Side-chain swaps in a nanobody against a Paenibacillus phage protein

The target is a phage protein from Paenibacillus: MSIDGIEELSNSRLNEIKENVRNLENNRSVSFDEMFNSYFMTRFTNFESIDEFFDRSGFNADTEEDFEAIHREELDAYVAKQTKFDSWEEMVGKATEEYIFKLLGF

Starting nanobody, numbered sequentially along the chain: QVQLQESGGGLVQAGGSLRLSCAASGSNFVIVSMGWYRQAPGKQRELLASIIIGDLLIYADSVKDRFTISRDNAKNTVYLQINSLKPEDTAVYYCNSLVQSFTGRFESYWGQGTQVTVSS

Structure prediction before any mutation:
């Protein structure tokens, strides 16, 4: 028997979730450290932090422009080698999902 | 950069149904939510339904019995089935998406809108 009751929410809880989603639109950004926290990194990757992940890669990811300049195929290959994911997109997707659920109180 | 394209609007008689589609395109983002709003002339835009990452569904109370949101993950496409349409449902229907860039920024995007007109 599963004890995961996340899908059955009260009206009060659903209204709180709606408000939290609106607040994300106002906040605009989240740091890599906050999104790829230690709990995420140790479960899904060979590293303890996102900083270690990038330090070992040799990629420059200090700014959004620097990150966007990284060759996507090279980043995806590094992710596939060093994590449980096949691509950076998949890794971000899982981290984002966990971050949003945590923010919403799950 | 994300672009949203709505389709499926049109003219329908009262009591009829339409299925609206919104396809997201672009690269280097994760969709956090996709949802539907509508705006009738002279009125404020109102939220109808949204689907959040992890398949959480939110509906406005006014439409929860008649509208159903769903998605096709493989196509980055969300659908709004709108049933038992009434003349007061006449509006421009807009898709909205909250996305997170691969660098962690949250950004909101809107489609161009699709007209739904319900005749009596």
């Amino acid at each position: 028997m599963s004890i995961d009751g996340i899908e059955e929410l009260s009206n009060s809880r659903l209204n709180e979730i709606k408000e939290n989603v609106r607040n994300l639109e106002n906040n605009r950004s989240v740091s890599f450290d906050e999104m790829f926290n230690s709990y995420f990194m140790t479960r899904f990757t060979n590293f303890e932090s996102i900083d270690e992940f990038f330090d070992r890669s040799g990629f420059n990811a200090d700014t959004e422009e620097d990150f966007e300049a990284i060759h996507r195929e090279e980043l995806d290959a590094y992710v596939a080698k060093q994590t449980k994911f096949d691509s950076w997109e998949e890794m971000v997707g899982k981290a984002t999902e966990e971050y949003i659920f945590k923010l919403l109180g799950f | 950069q994300v672009q949203l394209q709505e389709s499926g609007g049109g003219l329908v008689q009262a009591g009829g149904s339409l299925r609206l589609s919104c396809a997201a395109s672009g690269s280097n983002f994760v969709i956090v939510s996709m949802g539907w709003y509508r705006q009738a002339p002279g009125k404020q835009r109102e939220l109808l339904a949204s689907i959040i990452i992890g398949d959480l569904l939110i509906y406005a109370d006014s439409v929860k019995d008649r509208f159903t949101i769903s998605r096709d993950n493989a196509k980055n496409t969300v659908y709004l089935q709108i049933n038992s349409l009434k003349p007061e449902d006449t509006a421009v229907y807009y898709c909205n998406s909250l996305v997170q860039s691969f660098t962690g920024r949250f950004e909101s995007y809107w489609g161009q809108g699709t007209q739904v007109t319900v005749s009596s």

All structures and binding outcomes here are computed predictions, not measurements.

Design 1. The binder takes proline in place of Phe102, leucine in place of Gly104 and tryptophan in place of Phe106. Originally, Phe102 rests on target Trp88, Glu89 and Val92, Gly104 pairs backbones with target Val30, and Phe106 lies among target Leu24, Val30, Tyr99 and Ile100. The design ranks better and becomes the parent for further swaps. Leu104 keeps the backbone hydrogen bond and reaches target Val30, Phe32, Met35, Phe36 and Val92, while the backbone of Pro102 bonds to target Trp88. Covering this hydrophobic patch plausibly helps, though no swap is isolated.

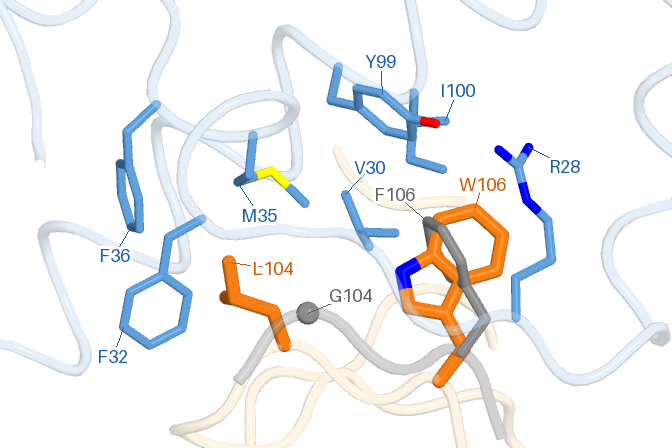
Tryptophan in place of Phe106 and leucine in place of Gly104 (old side chains gray, new orange), with target Val30, Phe32, Met35 and Tyr99 (blue). These views use one predicted model apiece and draw its polar contacts as dashes; some don't hold up in repeat predictions, and the text doesn't count them.

Design 2. Arginine goes in place of binder Ser33, which has no steady contact, and isoleucine in place of Gln100, which grazes target Val30, Met35, Val92 and Thr96. Ranking far better, this becomes the parent. Arg33 forms a salt bridge with target Glu25, while the isoleucine makes only slight contact. The charge pair is a likely contributor, although removing a polar group beside hydrophobic residues may also help.

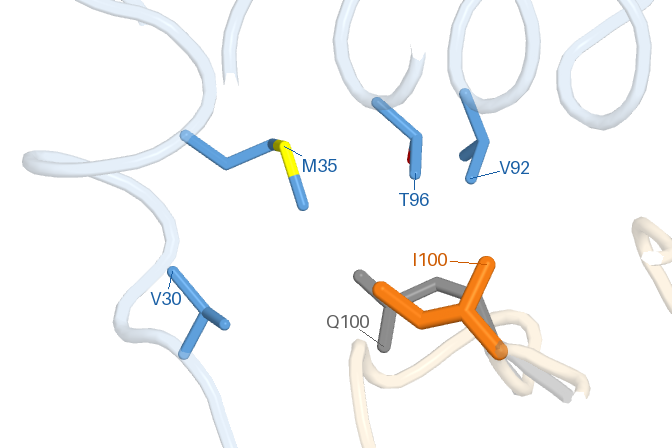
Isoleucine in place of Gln100, near target Val30, Met35, Val92 and Thr96.

Design 3. The binder receives lysine in place of Arg33, lysine in place of Leu56 and leucine in place of Ile100. The old residues respectively pair with target Glu25, touch Ile3 and skim Met35, Val92 and Thr96. A much weaker binder is expected, so the parent stays. Lys33 preserves the salt bridge, but Lys56 lies against target Phe101 and Phe106. Placing a charge against these nonpolar rings may be the main cost.

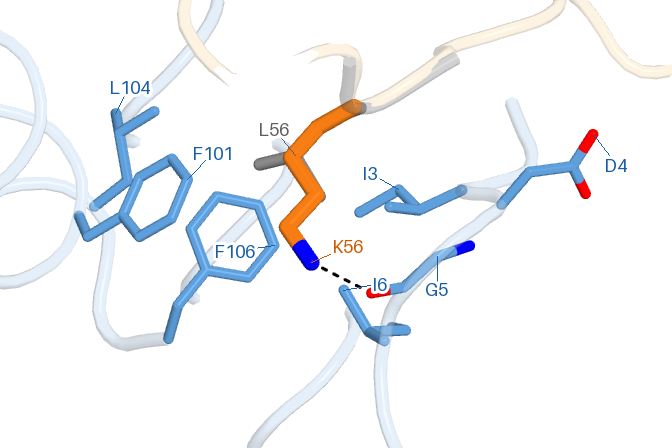
Lysine in place of Leu56, near target Ile3, Gly5, Phe101 and Phe106.

Design 4. The swaps are isoleucine in place of binder Val32, serine in place of Thr103 and phenylalanine in place of Trp106. On the target, the valine touches Ile100, the threonine bonds to Glu64, and the tryptophan spans residues including Leu24, Val30 and Tyr99. The ranking is about the same, and the parent stays. Ile32 adds target Thr96, Ser103 bonds to target Glu64 and Glu68, and the smaller ring keeps target Leu24 and Val30. Each side chain retains its chemical character, which probably explains the tolerance.

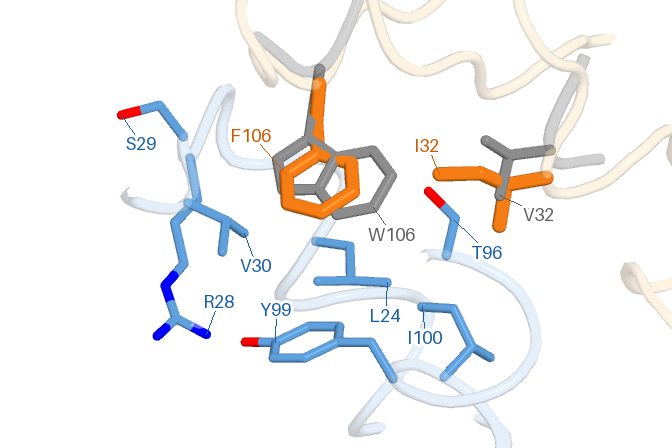
Phenylalanine in place of Trp106 and isoleucine in place of Val32, with target Leu24, Val30, Thr96 and Ile100.

Design 5. The binder gets threonine in place of Asn28, threonine in place of Ile52 and valine in place of Leu57. The originals only brush the target, near Arg72, Val21 and Asp4 respectively. This design ranks about level and is set aside. Neither threonine makes steady contact, Val57 pairs backbones with target Asp4, and binder Phe29 settles on target Trp88, Glu89 and Val92. Contacts lost elsewhere may offset these gains.

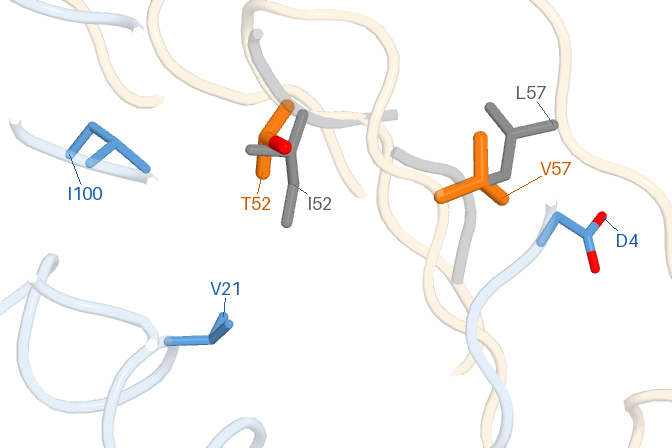
Valine in place of Leu57 and threonine in place of Ile52, with target Asp4, Val21 and Ile100.

Design 6. Glutamine goes in place of both binder Tyr59, which has no steady contact, and binder Leu104, which covers the patch around target Phe32 and Met35. The design ranks far worse and is dropped. No reliable binding arrangement emerges, so new contacts cannot be described. A polar amide probably suits that hydrophobic patch poorly, though losing the tyrosine could contribute.

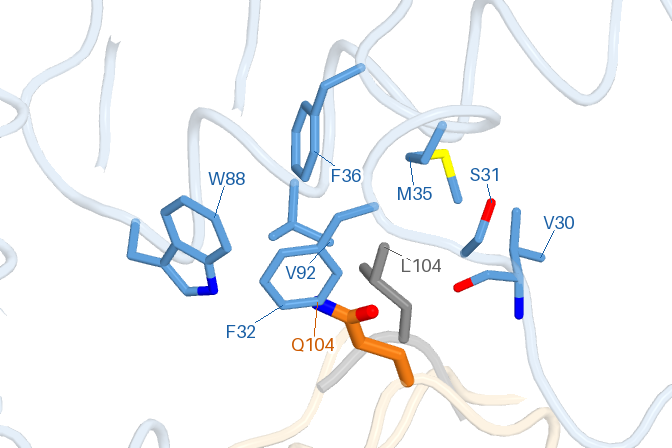
Glutamine in place of Leu104, laid onto the parent's pose beside target Val30, Phe32, Met35 and Phe36.

Design 7. The binder takes leucine in place of Ile53, glutamate in place of Ile58 and phenylalanine in place of Tyr59. Only Ile53 has steady partners, target Glu97 and Ile100. The result is expected to be a weaker binder and is not kept. Leu53 retains both partners, Glu58 just reaches target Arg22, and Phe59 stays unengaged. These contacts do not clearly explain the decline.

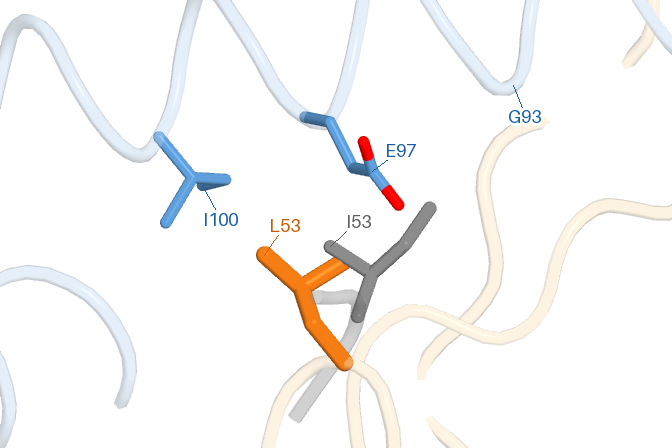
Leucine in place of Ile53, beside target Gly93, Glu97 and Ile100.

Design 8. Isoleucine goes in place of binder Val32, which touches target Ile100, and leucine in place of Ile58, which lacks a steady partner. The ranking hardly moves, leaving the parent in place. Ile32 keeps the same contact, and Leu58 meets target Met1, Ile3 and Val21. Added hydrophobic contact evidently does not guarantee a better rank.

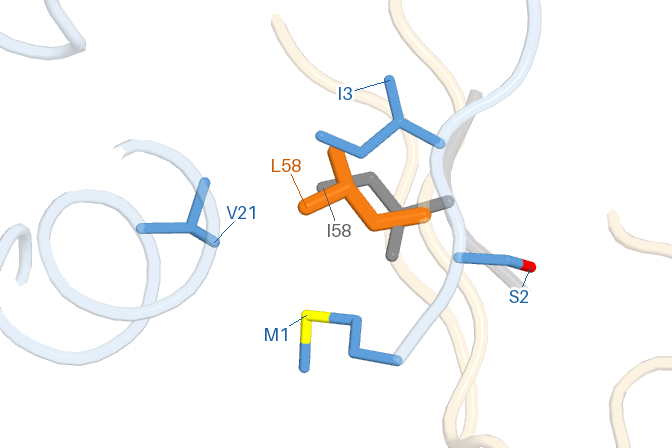
Leucine in place of Ile58, near target Met1, Ser2, Ile3 and Val21.

Design 9. The binder receives phenylalanine in place of Pro102, whose backbone bonds to target Trp88, and arginine in place of Trp106, which covers target Leu24, Val30 and Tyr99 and pairs backbones with target Arg28. It ranks far worse and is discarded. Phe102 touches target Trp88 without the bond. Arg106 bonds to the backbones of target Leu24 and Asn27 but loses the original pairing and most of the packing. Either loss could account for the decline.

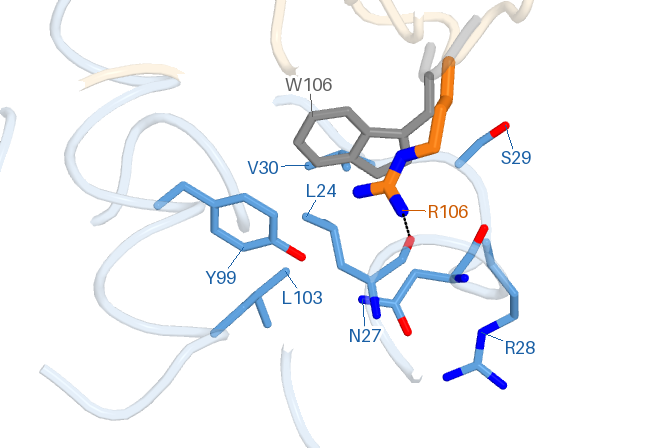
Arginine in place of Trp106, among target Leu24, Asn27, Arg28 and Val30.

Design 10. Proline goes in place of binder Phe29, which grazes target Glu89, and lysine in place of Arg33, the partner of target Glu25. Predicted binding is essentially unchanged, and the parent stays. Pro29 makes no steady contact, while Lys33 maintains the salt bridge. Either positive side chain seems to serve, which points to the other swaps as the trouble in design 3.

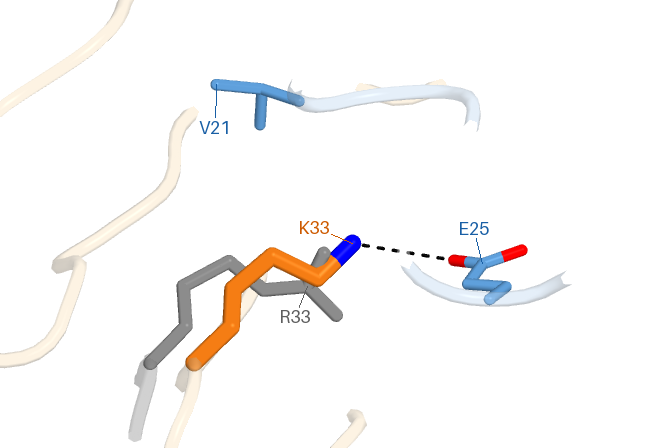
Lysine in place of Arg33, beside target Val21 and Glu25.

Design 11. The swaps are leucine in place of binder Ile58, which has no steady contact, and phenylalanine in place of Trp106, which spreads over target residues including Leu24, Asn27, Val30 and Tyr99. A stronger binder is expected, and it becomes the parent. Leu58 touches target Met1 and Ile3, while the phenylalanine rests on target Asn27 and Val30 with its backbone pairing intact. Each swap appeared earlier in a neutral design, so the benefit may depend on the combination.

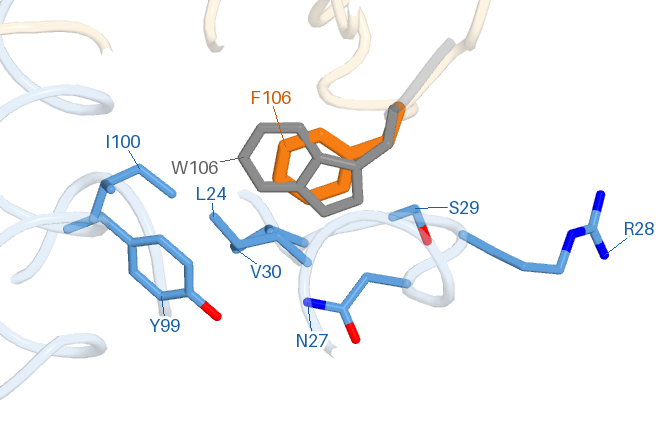
Phenylalanine in place of Trp106, with target Asn27, Arg28, Val30 and Tyr99.

Design 12. The binder takes valine in place of Ile100, phenylalanine in place of Pro102 and glycine in place of Thr103. On the target, the isoleucine skims Met35, Val92 and Thr96, the proline bonds to Trp88, and the threonine bonds to Glu64 while touching Phe67 and Glu68. This ranks worse and is dropped. Val100 meets target Thr96, and Phe102 keeps the bond and packs more widely, but Gly103 has only faint contact. Losing the hydroxyl and loosening the loop may outweigh the added packing.

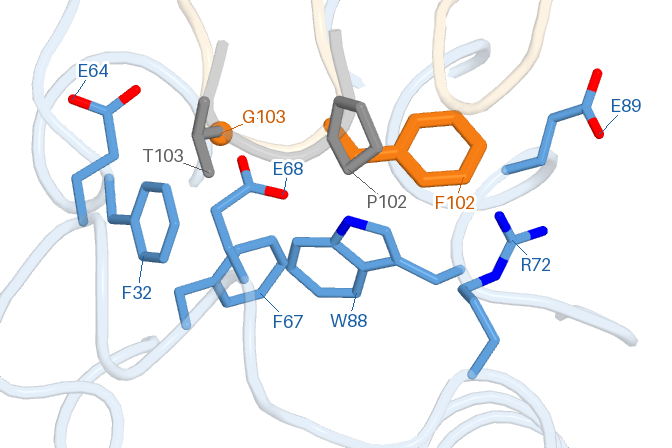
Phenylalanine in place of Pro102 and glycine in place of Thr103, near target Glu64, Phe67 and Trp88.

Design 13. The binder gets arginine in place of Asn28, isoleucine in place of Val32 and aspartate in place of Val99. Asn28 hydrogen-bonds to target Arg72, Val32 touches target Ile100, and Val99 has no steady partner. The design ranks better and is the new parent. Neither charged residue steadily engages the target, and Ile32 keeps its contact. Binder Phe29 gains target Trp88, Glu89 and Val92, but did so without benefit in design 5, so the contacts leave the improvement unexplained.

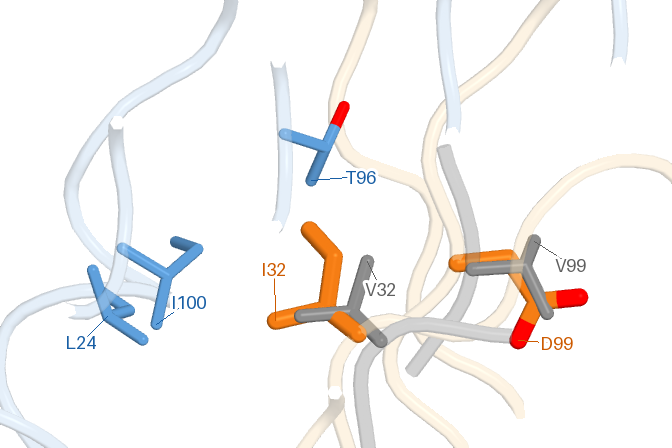
Isoleucine in place of Val32 and aspartate in place of Val99, with target Leu24, Thr96 and Ile100.

Design 14. Arginine goes in place of binder Val30, leucine in place of Pro102 and serine in place of Thr103. On the target, the valine rests on Val92 and Gly93, the proline meets Arg72 and Trp88, and the threonine bonds to Glu64. Expected to be a far weaker binder, the design is discarded. Arg30 loses target Val92, while Leu102 and Ser103 preserve the hydrogen bonds. Since design 4 tolerated the serine, the bulky arginine or the loss of proline's rigidity is the likelier cause.

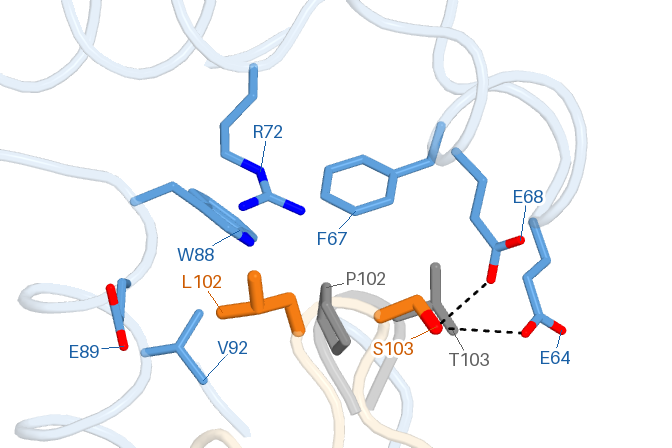
Serine in place of Thr103 and leucine in place of Pro102, near target Glu64, Glu68 and Trp88.

Design 15. The binder receives glycine in place of Arg33, which pairs with target Glu25, and tryptophan in place of Phe106, which touches target Asn27, Arg28 and Val30. It ranks worse, so the parent stays. Trp106 keeps the backbone pairing and reaches target Leu24, but the salt bridge disappears. That loss is a plausible cause, although the larger ring may share responsibility.

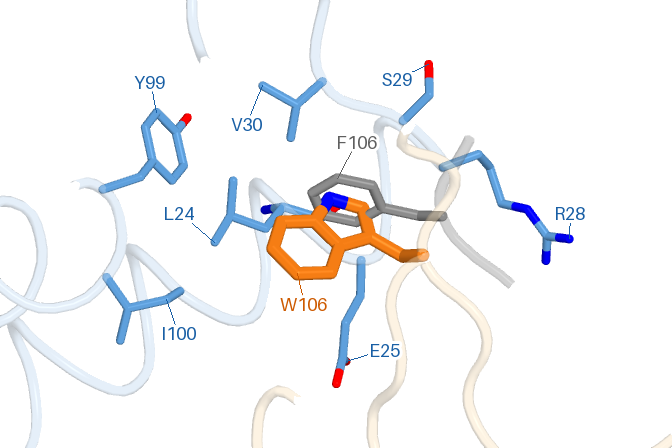
Tryptophan in place of Phe106, beside target Leu24, Arg28, Ser29 and Val30.

Design 16. The swaps are arginine in place of binder Val30, glycine in place of Arg33 and arginine in place of Pro102. Their old partners include target Val92, Glu25 and Trp88 respectively. The design ranks far worse and is not kept. The binder shifts, and Arg30 and Arg102 form salt bridges with target Glu89 and Glu68. These apparently cannot compensate for losing the bridge to target Glu25 and bringing a positive charge close to target Arg72.

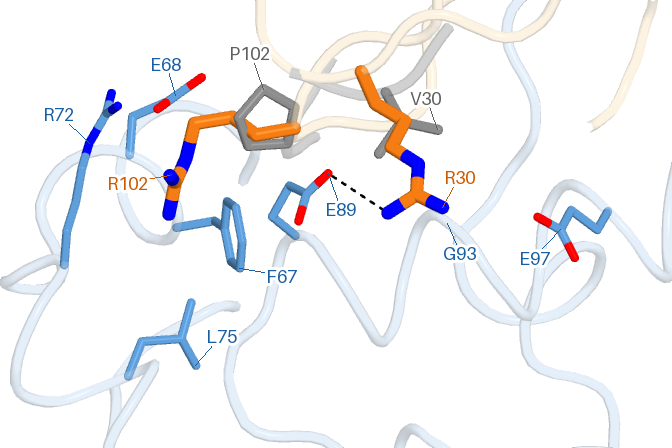
Arginine in place of both Pro102 and Val30, near target Glu68, Arg72 and Glu89.

Design 17. The binder takes threonine in place of Val30, phenylalanine in place of Leu57 and tyrosine in place of Phe106. The old residues respectively touch target Val92 and Gly93, graze Ser2 and Ile3, and cover Asn27, Arg28 and Val30. With the rank about equal, the parent stays. Thr30 meets target Thr96, Phe57 has no steady contact, and Tyr106 keeps the ring's partners. Similar shapes at positions 30 and 106 probably explain the tolerance.

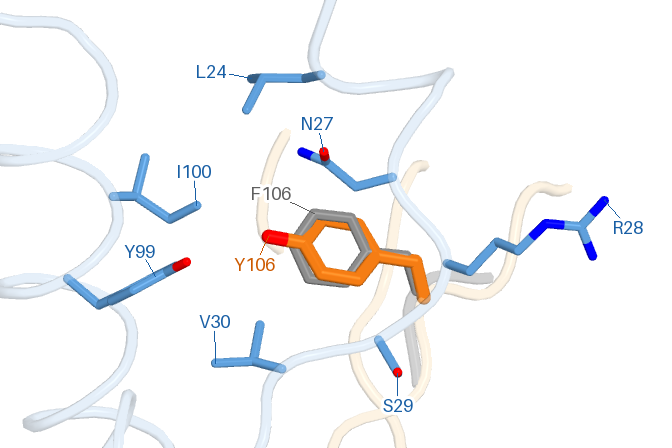
Tyrosine in place of Phe106, among target Asn27, Arg28, Ser29 and Val30.

Design 18. Proline goes in place of binder Leu56, which touches target Ile3 and Phe106, and phenylalanine in place of Tyr59, which brushes target Lys18. Little change in binding is predicted, and neither swap is kept. Pro56 lies against target Ile6, Phe101 and Phe106, and Phe59 pairs backbones with target Ser2. Proline's nonpolar ring appears to stand in adequately for leucine.

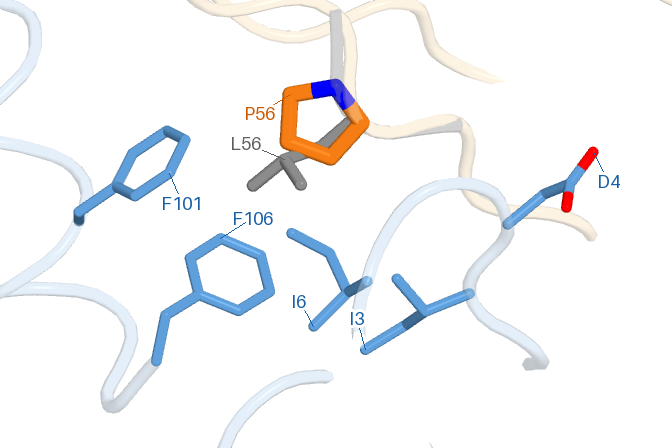
Proline in place of Leu56, near target Ile3, Ile6, Phe101 and Phe106.

Design 19. The binder gets leucine in place of Ile53, serine in place of Leu56 and valine in place of Leu57. The originals respectively cover target Thr96, Glu97 and Ile100, touch Ile3 and Phe106, and skim Ser2 and Ile3. This ranks far worse and is dropped. Leu53 loses target Ile100, and Ser56 only grazes target Phe101. Reduced hydrophobic packing at either position is a likely cause, as design 5 tolerated the valine.

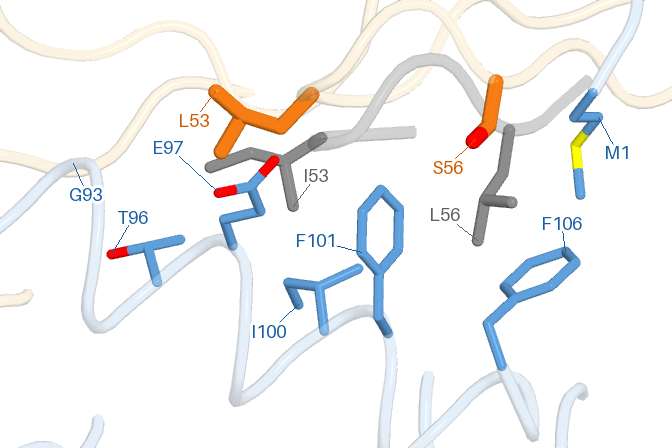
Leucine in place of Ile53 and serine in place of Leu56, with target Glu97, Ile100, Phe101 and Phe106.

The best overall is design 13, which also carries forward the surviving swaps of designs 1, 2 and 11 and ranks far better than the start: QVQLQESGGGLVQAGGSLRLSCAASGSRFVIIRMGWYRQAPGKQRELLASIIIGDLLLYADSVKDRFTISRDNAKNTVYLQINSLKPEDTAVYYCNSLDISPTLRFESYWGQGTQVTVSS

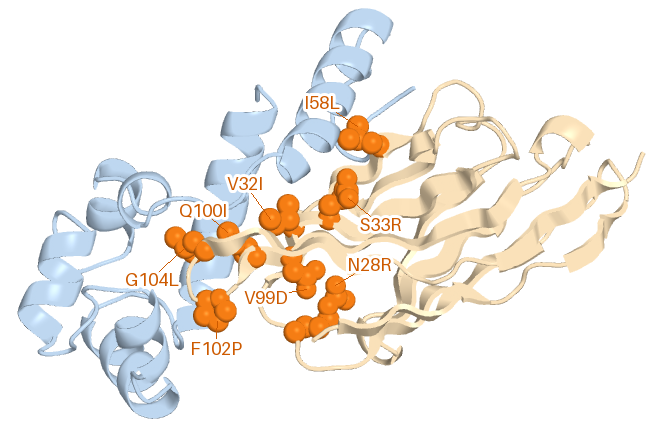
The final complex, with the target pale blue, the binder pale orange and side chains that differ from the start as orange spheres.

The predictions favor a binder whose CDR3 loop pairs backbones with target Arg28 and Val30. In that loop they favor leucine at 104 for the patch around target Phe32 and Met35, proline at 102 beside target Trp88, a small hydroxyl side chain at 103 for target Glu64, and an aromatic ring at 106. Elsewhere on the binder, they favor a positive charge at 33 facing target Glu25, a compact residue at 30, branched hydrophobic residues at 32 and 53 against target Ile100, and nonpolar residues at 56 and 58 near target Ile3.

Because the swaps come in groups, what to avoid is also an inference: polar or charged residues at binder positions 56, 58 and 104, arginine at 30 or 106, glycine at 33 or 103, leucine at 53, and replacing the proline at 102.